Scientist: Which surface does the binder cover on this fumarylacetoacetase-like domain protein from Bdellovibrionota?

Target: MAIYCIGRNYVKHAHELGNEVPTSPLIFLKTENSLRGFAQSPLAFAEEVFHFEAELVLSIGQDLILGEEVTFKHIQGISLGIDLTRRQVQNELKAKGLPWTLSKSFVGSAILGKTYDFVSYSEQKNLTFRLKINGQERQRGDTQHMIFPFLTLCNYLNSFSTLKKGDLIYTGTPEGVGEIRRGDSFEMQLENETFEHGVL

Starting binder: MSLEEIERELKRMIRIVIYIEFQVMDLLDELDKSGSNDEETKEMRRELEELDDILFDIAMILFENYFKVIRRRNQ

In silico complex, binder last:
């Protein structure tokens, strides 16, 4: 199973970090052992501070052939997720021109909520989601503001890396990223109905 | 015009539109910093927010065509 993560998929997020908007999806990977549920035990790292990134996560429902057109029928599910980053480590790796794997792909760095059938959301014009840290709203996302919509991301990935059943795609984060500390509570909501919470 | 030239032109147009959108976001930030809430400031904010939305929509149309070109070149 692969965990694809998409960077800079919201214009306001690129603006807040002073980054250029890419003309193709910025992709990085997390290893499968990075996955963690919302309600799991708190992280047991020496590091006390991470950066949160609230994201919608797609799960692929079937094996595809390289270059095959991806449609909504190939997407099995949608979940709430948090992409954790060891930002200080990332900055050090960037300064040395090194790969970012250690800053992005670590135990518990891919927080994943319950998976809902994608068909329940596929007809909606847009989806909204939000993240609160210690009771305060920090991020609010709306898929109408994605640079690369769901199918664009899936088709791009399938053009050079065959998507497989169970693959996950963290589809990017809106503006409002920031620090989260061990022991902070977090909660996310998809639309007005779906709710997930946990403690880091 | 070749597919490569079309791709290059679409990239340039995308960069220009996004640059303008960033300038609009900077103006909105400056209005927020001013602390003014008179009716002229509120109207200017609404108009700049509308402009931001329009620029995003333009960028999305450009991206859609750029992706069509990329897909054709990879075939």
């Amino acid at each position: 199973m692969a965990i694809y993560c998409i960077g800079r998929n919201y214009v306001k997020h690129a603006h807040e970090l002073g980054n250029e908007v890419p003309t193709s999806p910025l992709i990085f990977l997390k290893t499968e052992n990075s996955l963690r549920g919302f309600a799991q035990s708190p992280l047991a790292f020496a590091e006390e501070v991470f950066h949160f990134e609230a994201e919608l996560v797609l799960s692929i429902g079937q094996d595809l052939i390289l270059g095959e057109e991806v449609t909504f029928k190939h997407i099995q599910g949608i979940s709430l997720g948090i992409d954790l980053t060891r930002r200080q480590v990332q900055n050090e790796l960037k300064a040395k021109g090194l790969p970012w794997t250690l800053s992005k792909s670590f135990v518990g760095s891919a927080i994943l909520g319950k998976t809902y059938d994608f068909v329940s959301y596929s007809e909606q014009k847009n989806l909204t989601f939000r993240l609160k840290i210690n009771g305060q709203e920090r991020q609010r996302g709306d898929t109408q503001h994605m640079i690369f919509p769901f199918l664009t991301l899936c088709n791009y990935l399938n053009s050079f890396s065959t998507l497989k059943k169970g693959d996950l795609i963290y589809t990017g984060t809106p503006e409002g990223v920031g620090e989260i500390r061990r022991g902070d509570s977090f909660e996310m909501q998809l639309e007005n109905e779906t709710f997930e919470h946990g403690v880091l | 015009m070749s597919l490569e030239e079309i791709e290059r032109e679409l990239k340039r147009m995308i960069r220009i539109v996004i640059y303008i959108e960033f300038q609009v976001m900077d103006l909105l930030d400056e209005l927020d910093k001013s602390g003014s809430n008179d009716e002229e400031t509120k109207e200017m904010r609404r108009e700049l927010e509308e402009l931001d939305d329009i620029l995003f929509d333009i960028a999305m149309i450009l991206f859609e065509n750029y992706f069509k070109v990329i897909r054709r070149r990879n075939q």

Colleague: Its first helix lies against the target's V11–H15 helix and the loop bearing V21 and T23, and its second along the target's Q144–T152 stretch. These structures and all effects on binding are computed guesses, not measurements.

Scientist: Is E21V/F67Y neutral for binding?

Colleague: No, it's predicted to be detrimental. In the reference, our best design so far, E21 grazes target V11 and F67 rests on target F148 and T152. The mutant has no reliable placement, so contacts can't assign blame.

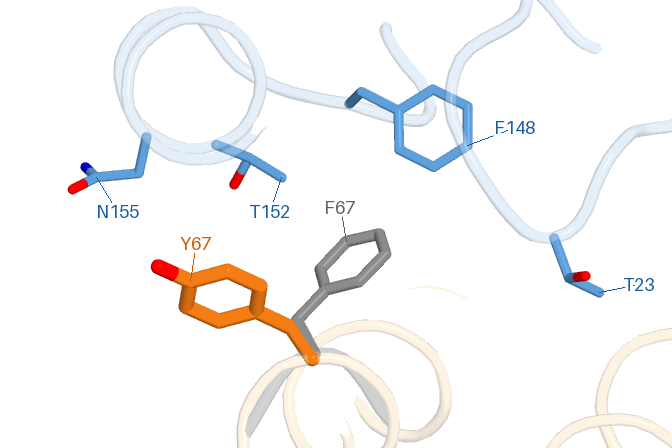
F67Y overlaid on the earlier pose near target F148 and T152, with the old side chain gray, the new orange and target residues blue. Only one of the repeated predictions is pictured each time, with dashes for its possible hydrogen bonds; the discussion ignores those that don't recur across predictions.

Scientist: Does F56Y/F67Y disrupt association?

Colleague: Yes, the prediction is poorer, again without a trustworthy pose. F56 ordinarily lies against target V11, Q144 and H145. Burying an unpaired hydroxyl can be costly, and the recurring F67Y is a suspect, though it isn't isolated.

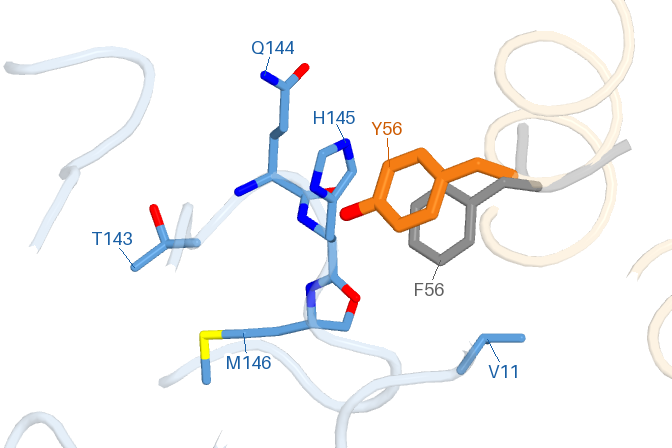
F56Y overlaid on the earlier pose near target V11, Q144 and H145.

Scientist: Should F63W be avoided?

Colleague: No, it boosts predicted binding and becomes the reference. F63 touches target T23, I147 and F148, whereas W63 sits on F148 and T152. The binder shifts, bringing its I18, Y19 and E21 onto target I147, V21 and V11 respectively, while its M25 and F56 lose some contacts. The larger ring seems to favor a different seating.

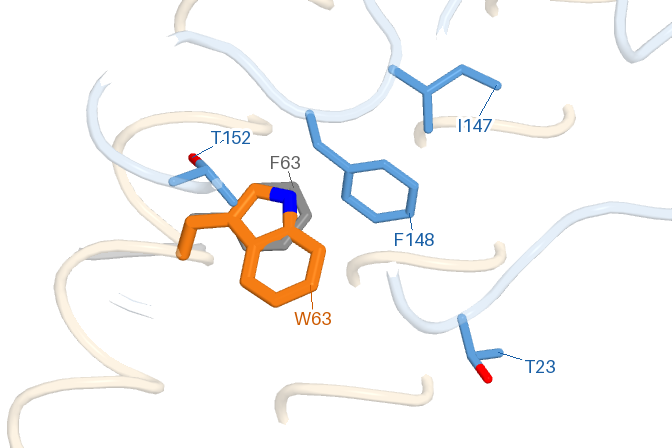
F63W near target T23, I147, F148 and T152, with the old binder overlaid on the new pose.

Scientist: Is E49D/M60E neutral?

Colleague: Yes, about neutral in the prediction, so the reference stays. Shortening E49 removes a faint contact with target Q144, and E60 leans on target P149 as methionine does, perhaps through its methylene groups. Elsewhere, binder F56 gains target T143, while binder D57 loses a salt bridge to target K125.

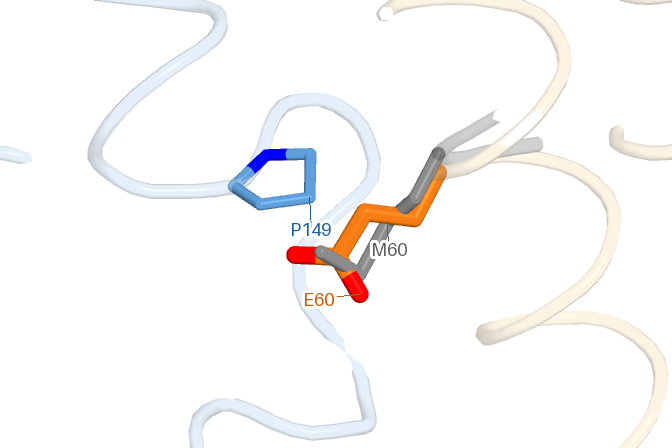
M60E beside target P149.

Scientist: Does F22V/E49D/R71E disrupt association?

Colleague: Yes, association is expected to suffer, and the pose becomes uncertain. F22 spans target V11, A14, H15, V21 and I147, a patch valine probably can't fill. R71E also puts an acid where arginine meets target E69. Either could outweigh the previously tolerated E49D.

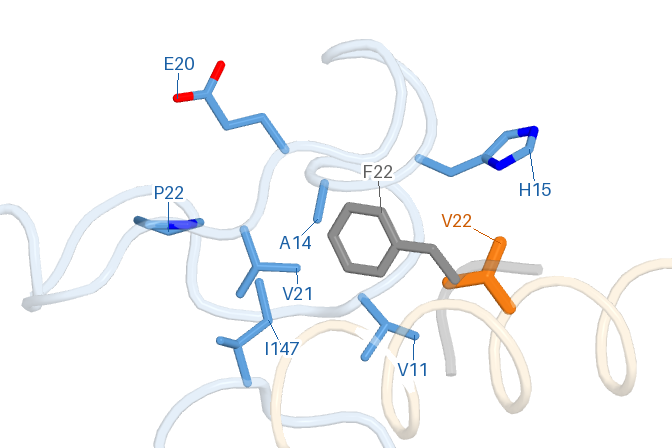
F22V among target V11, A14, H15, V21 and I147.

Scientist: Should R8K/F22Y/A59L be avoided?

Colleague: No, predicted binding improves, and we keep all three. Position 8 stays off the target. Y22 remains aromatic but covers a narrower patch, target V11 and K12, and L59 just reaches target M146 and I147, which alanine doesn't. Binder W63 gains a hydrogen bond to the target's I147 backbone, and binder D53 a backbone hydrogen bond with target K125. No single change can take the credit.

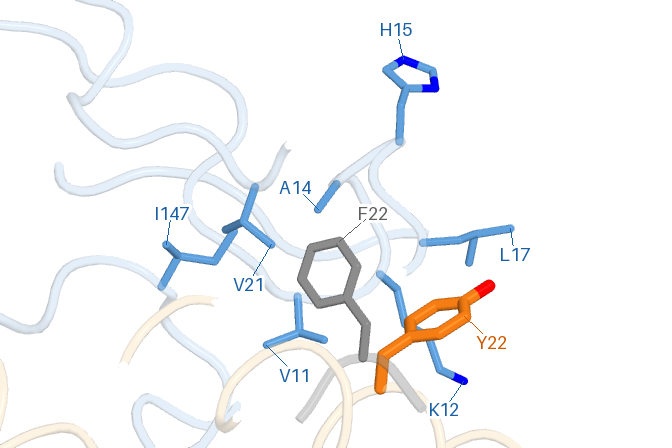
F22Y near target V11, K12, A14, H15 and V21.

Scientist: Is Y19L neutral?

Colleague: Yes, the computed outcome hardly moves, so we keep tyrosine. Y19 has no lasting contact in this reference, while leucine reaches target V21. An extra hydrophobic contact needn't bring a gain.

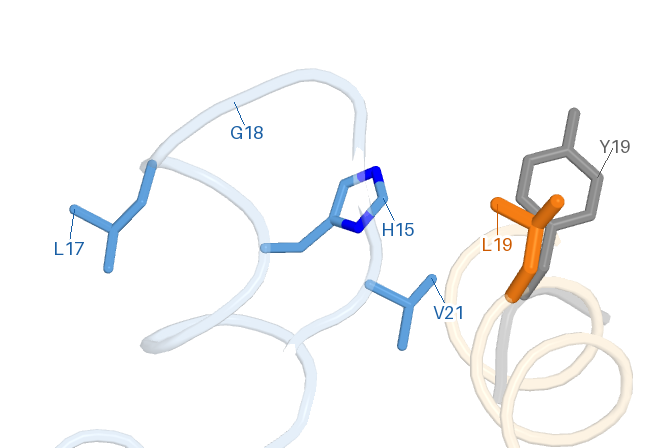
Y19L near target H15 and V21.

Scientist: Does M25R/F67K disrupt association?

Colleague: Yes, severely in the prediction, leaving no dependable pose. M25 nestles against target V11, K12 and H145, and F67 against target T152, N155 and Y156. Both packing groups become positively charged, so burial costs or repulsion from target K12 could be responsible.

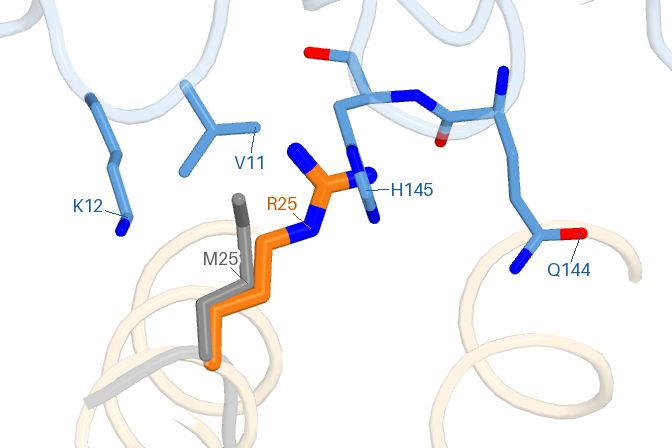
M25R overlaid on the earlier pose near target V11, K12 and H145.

Scientist: Should E21M/D52E be avoided?

Colleague: No, it strengthens modelled binding and becomes the reference. Methionine settles onto target V11, which glutamate only brushes, a plausible hydrophobic gain. E52 merely skims target Q144 and H145, giving up aspartate's hydrogen bonds to them. Meanwhile, binder Y22 trades target K12 for V21, and binder D26 hydrogen-bonds to target H15.

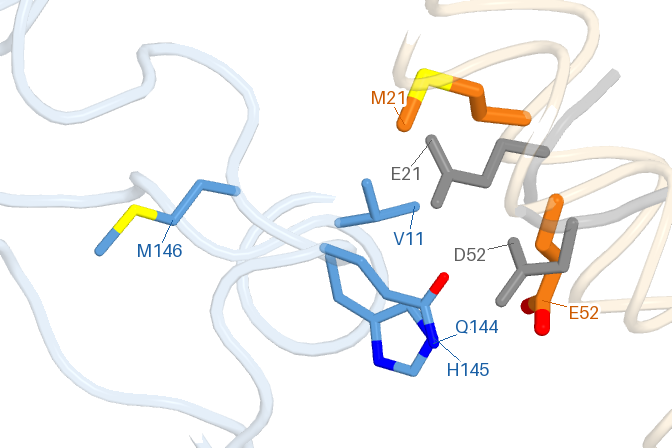
E21M/D52E near target V11, Q144 and H145.

Scientist: Is R15K/I20K neutral?

Colleague: Yes, it's predicted to be roughly neutral and isn't kept. K15 preserves arginine's packing on target V21 and T23 but loses its hydrogen bond to the V21 backbone, suggesting that bond is dispensable. Neither residue at binder position 20 engages the target.

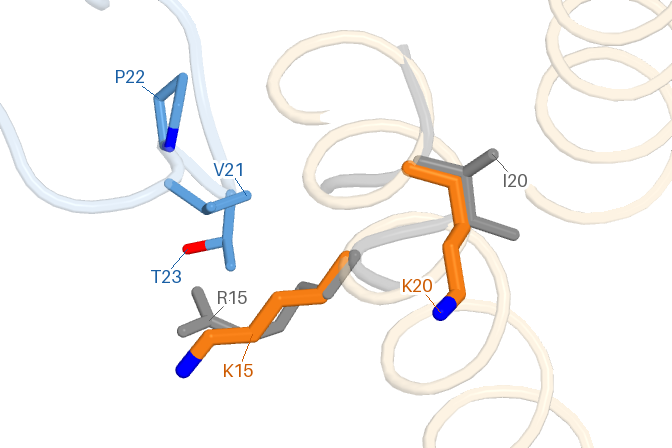
R15K/I20K with target V21, P22 and T23.

Scientist: Does D26N/E52L/F56L/F67W disrupt association?

Colleague: Yes, the predicted loss is large. N26 still hydrogen-bonds to target H15, and W67 keeps phenylalanine's partners, adding a hydrogen bond to target T152. But L52 loses touch with the target, L56 exchanges target T143 and P149 for H145, and binder R15 stops packing on target V21. Losing the ring at 56 may matter, but it isn't isolated.

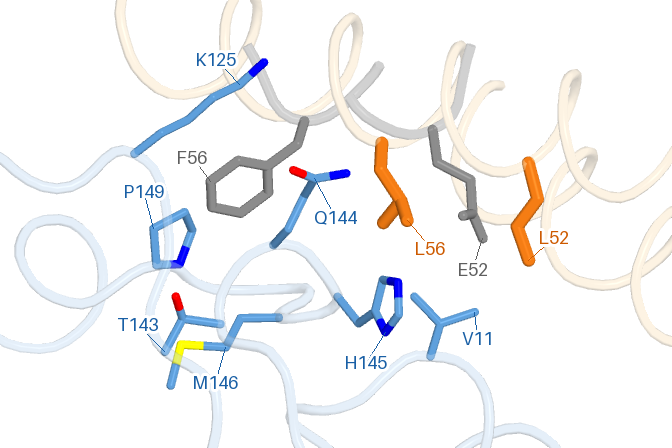
F56L/E52L near target T143, Q144, H145 and P149.

Scientist: Should E49D alone be avoided?

Colleague: Not necessarily; it's predicted to be neutral, and the reference stands. Neither acid holds a contact with the target here.

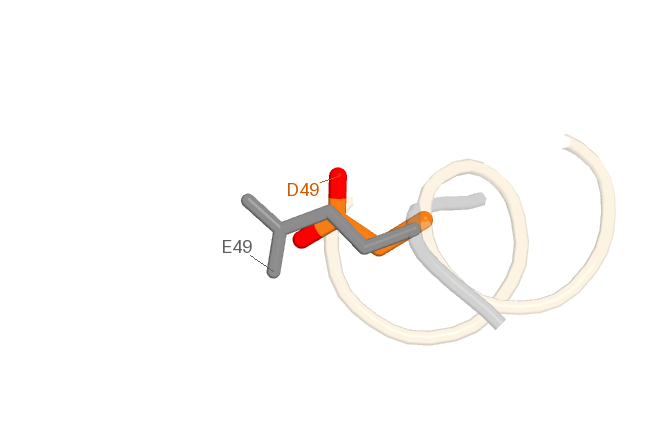
E49D, with no target residue close enough to draw.

Scientist: Is E52M neutral?

Colleague: No, it's predicted to be detrimental. The side chain leaves target Q144 and H145 and only grazes V11. Binder F56 moves from target T143 and P149 to V11 and H145, and binder D29 loses its salt bridge to target K12. The cost may lie in that rearrangement.

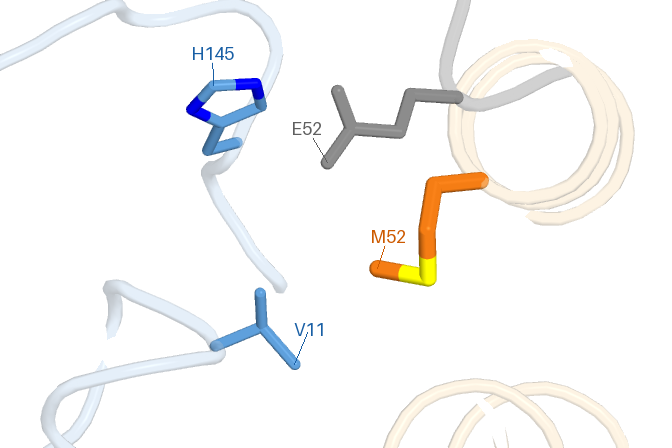
E52M near target V11 and H145.

Scientist: Does E52M/D53G disrupt association?

Colleague: No, association is predicted to improve, making this the reference. M52 now rests on target H145, where glutamate makes only slight contact. D53 skims target K125 and Q144, and glycine only Q144. Since E52M alone fares worse, D53G makes the difference in this pairing, perhaps by giving methionine room to settle.

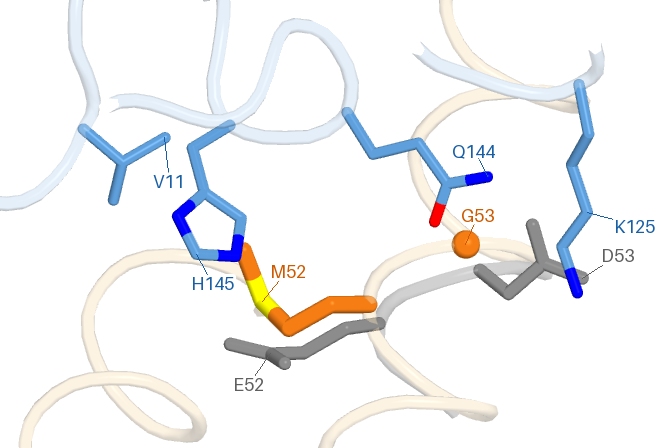
E52M/D53G near target K125, Q144 and H145.

Scientist: Should I6M/K11M/M25A/L28E be avoided?

Colleague: No, predicted binding rises, and all four are kept. Binder positions 6 and 28 stay off the target. M11 reaches target T23, which lysine doesn't in the reference, while A25 gives up methionine's packing on target V11 and K12, just brushing V11. Binder R15 hydrogen-bonds to the target's V21 backbone, and binder E49 to target H145, despite nearing the like-charged D142. The contacts don't single out a cause.

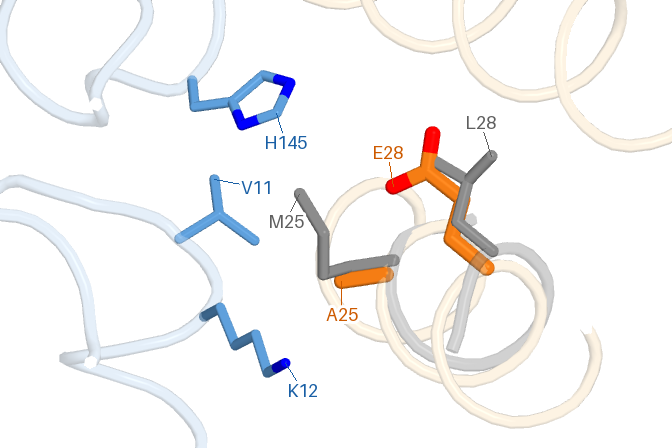
M25A/L28E near target V11, K12 and H145.

Scientist: Which design is best overall?

Colleague: That mutant, which is predicted to bind far better than the start, with a confidently modelled interface.

Its sequence: MSLEEMEKELMRMIRIVIYIMYQVADLEDELDKSGSNDEETKEMRRELEELMGILFDILMILWENYFKVIRRRNQ

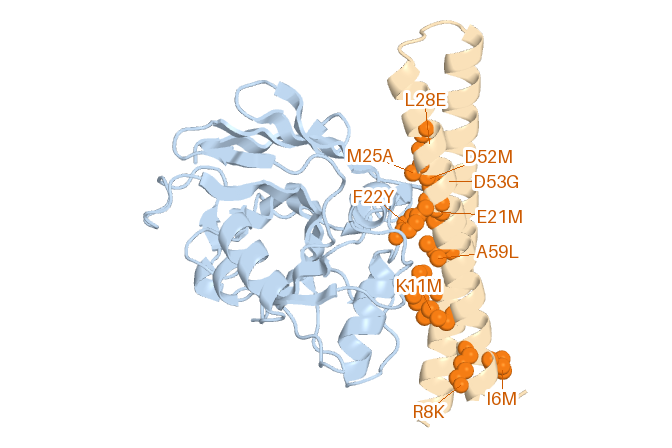
The final complex, with the target pale blue, the binder pale orange and side chains that differ from the start as orange spheres.

Scientist: What does this target want from a binder?

Colleague: On the binder's first helix, the predictions favor an aromatic at 22 over target V11, A14, H15 and V21, flanked by hydrophobic M11, I18 and M21. Binder D26 and D29 supply polar partners for target H15 and K12.

On the second helix, they favor tryptophan at 63 against target F148 and T152, phenylalanine at 56 by target T143, Q144 and P149, and phenylalanine at 67 by target T152, N155 and Y156. Binder L59 covers target I147, and binder R71 pairs with target E69.

They disfavor methionine at binder position 52 unless glycine accompanies it at 53. Replacing the binder's F56 or F67, or using valine at 22, arginine at 25 or glutamate at 71, also looks risky, though those changes appear only in combinations.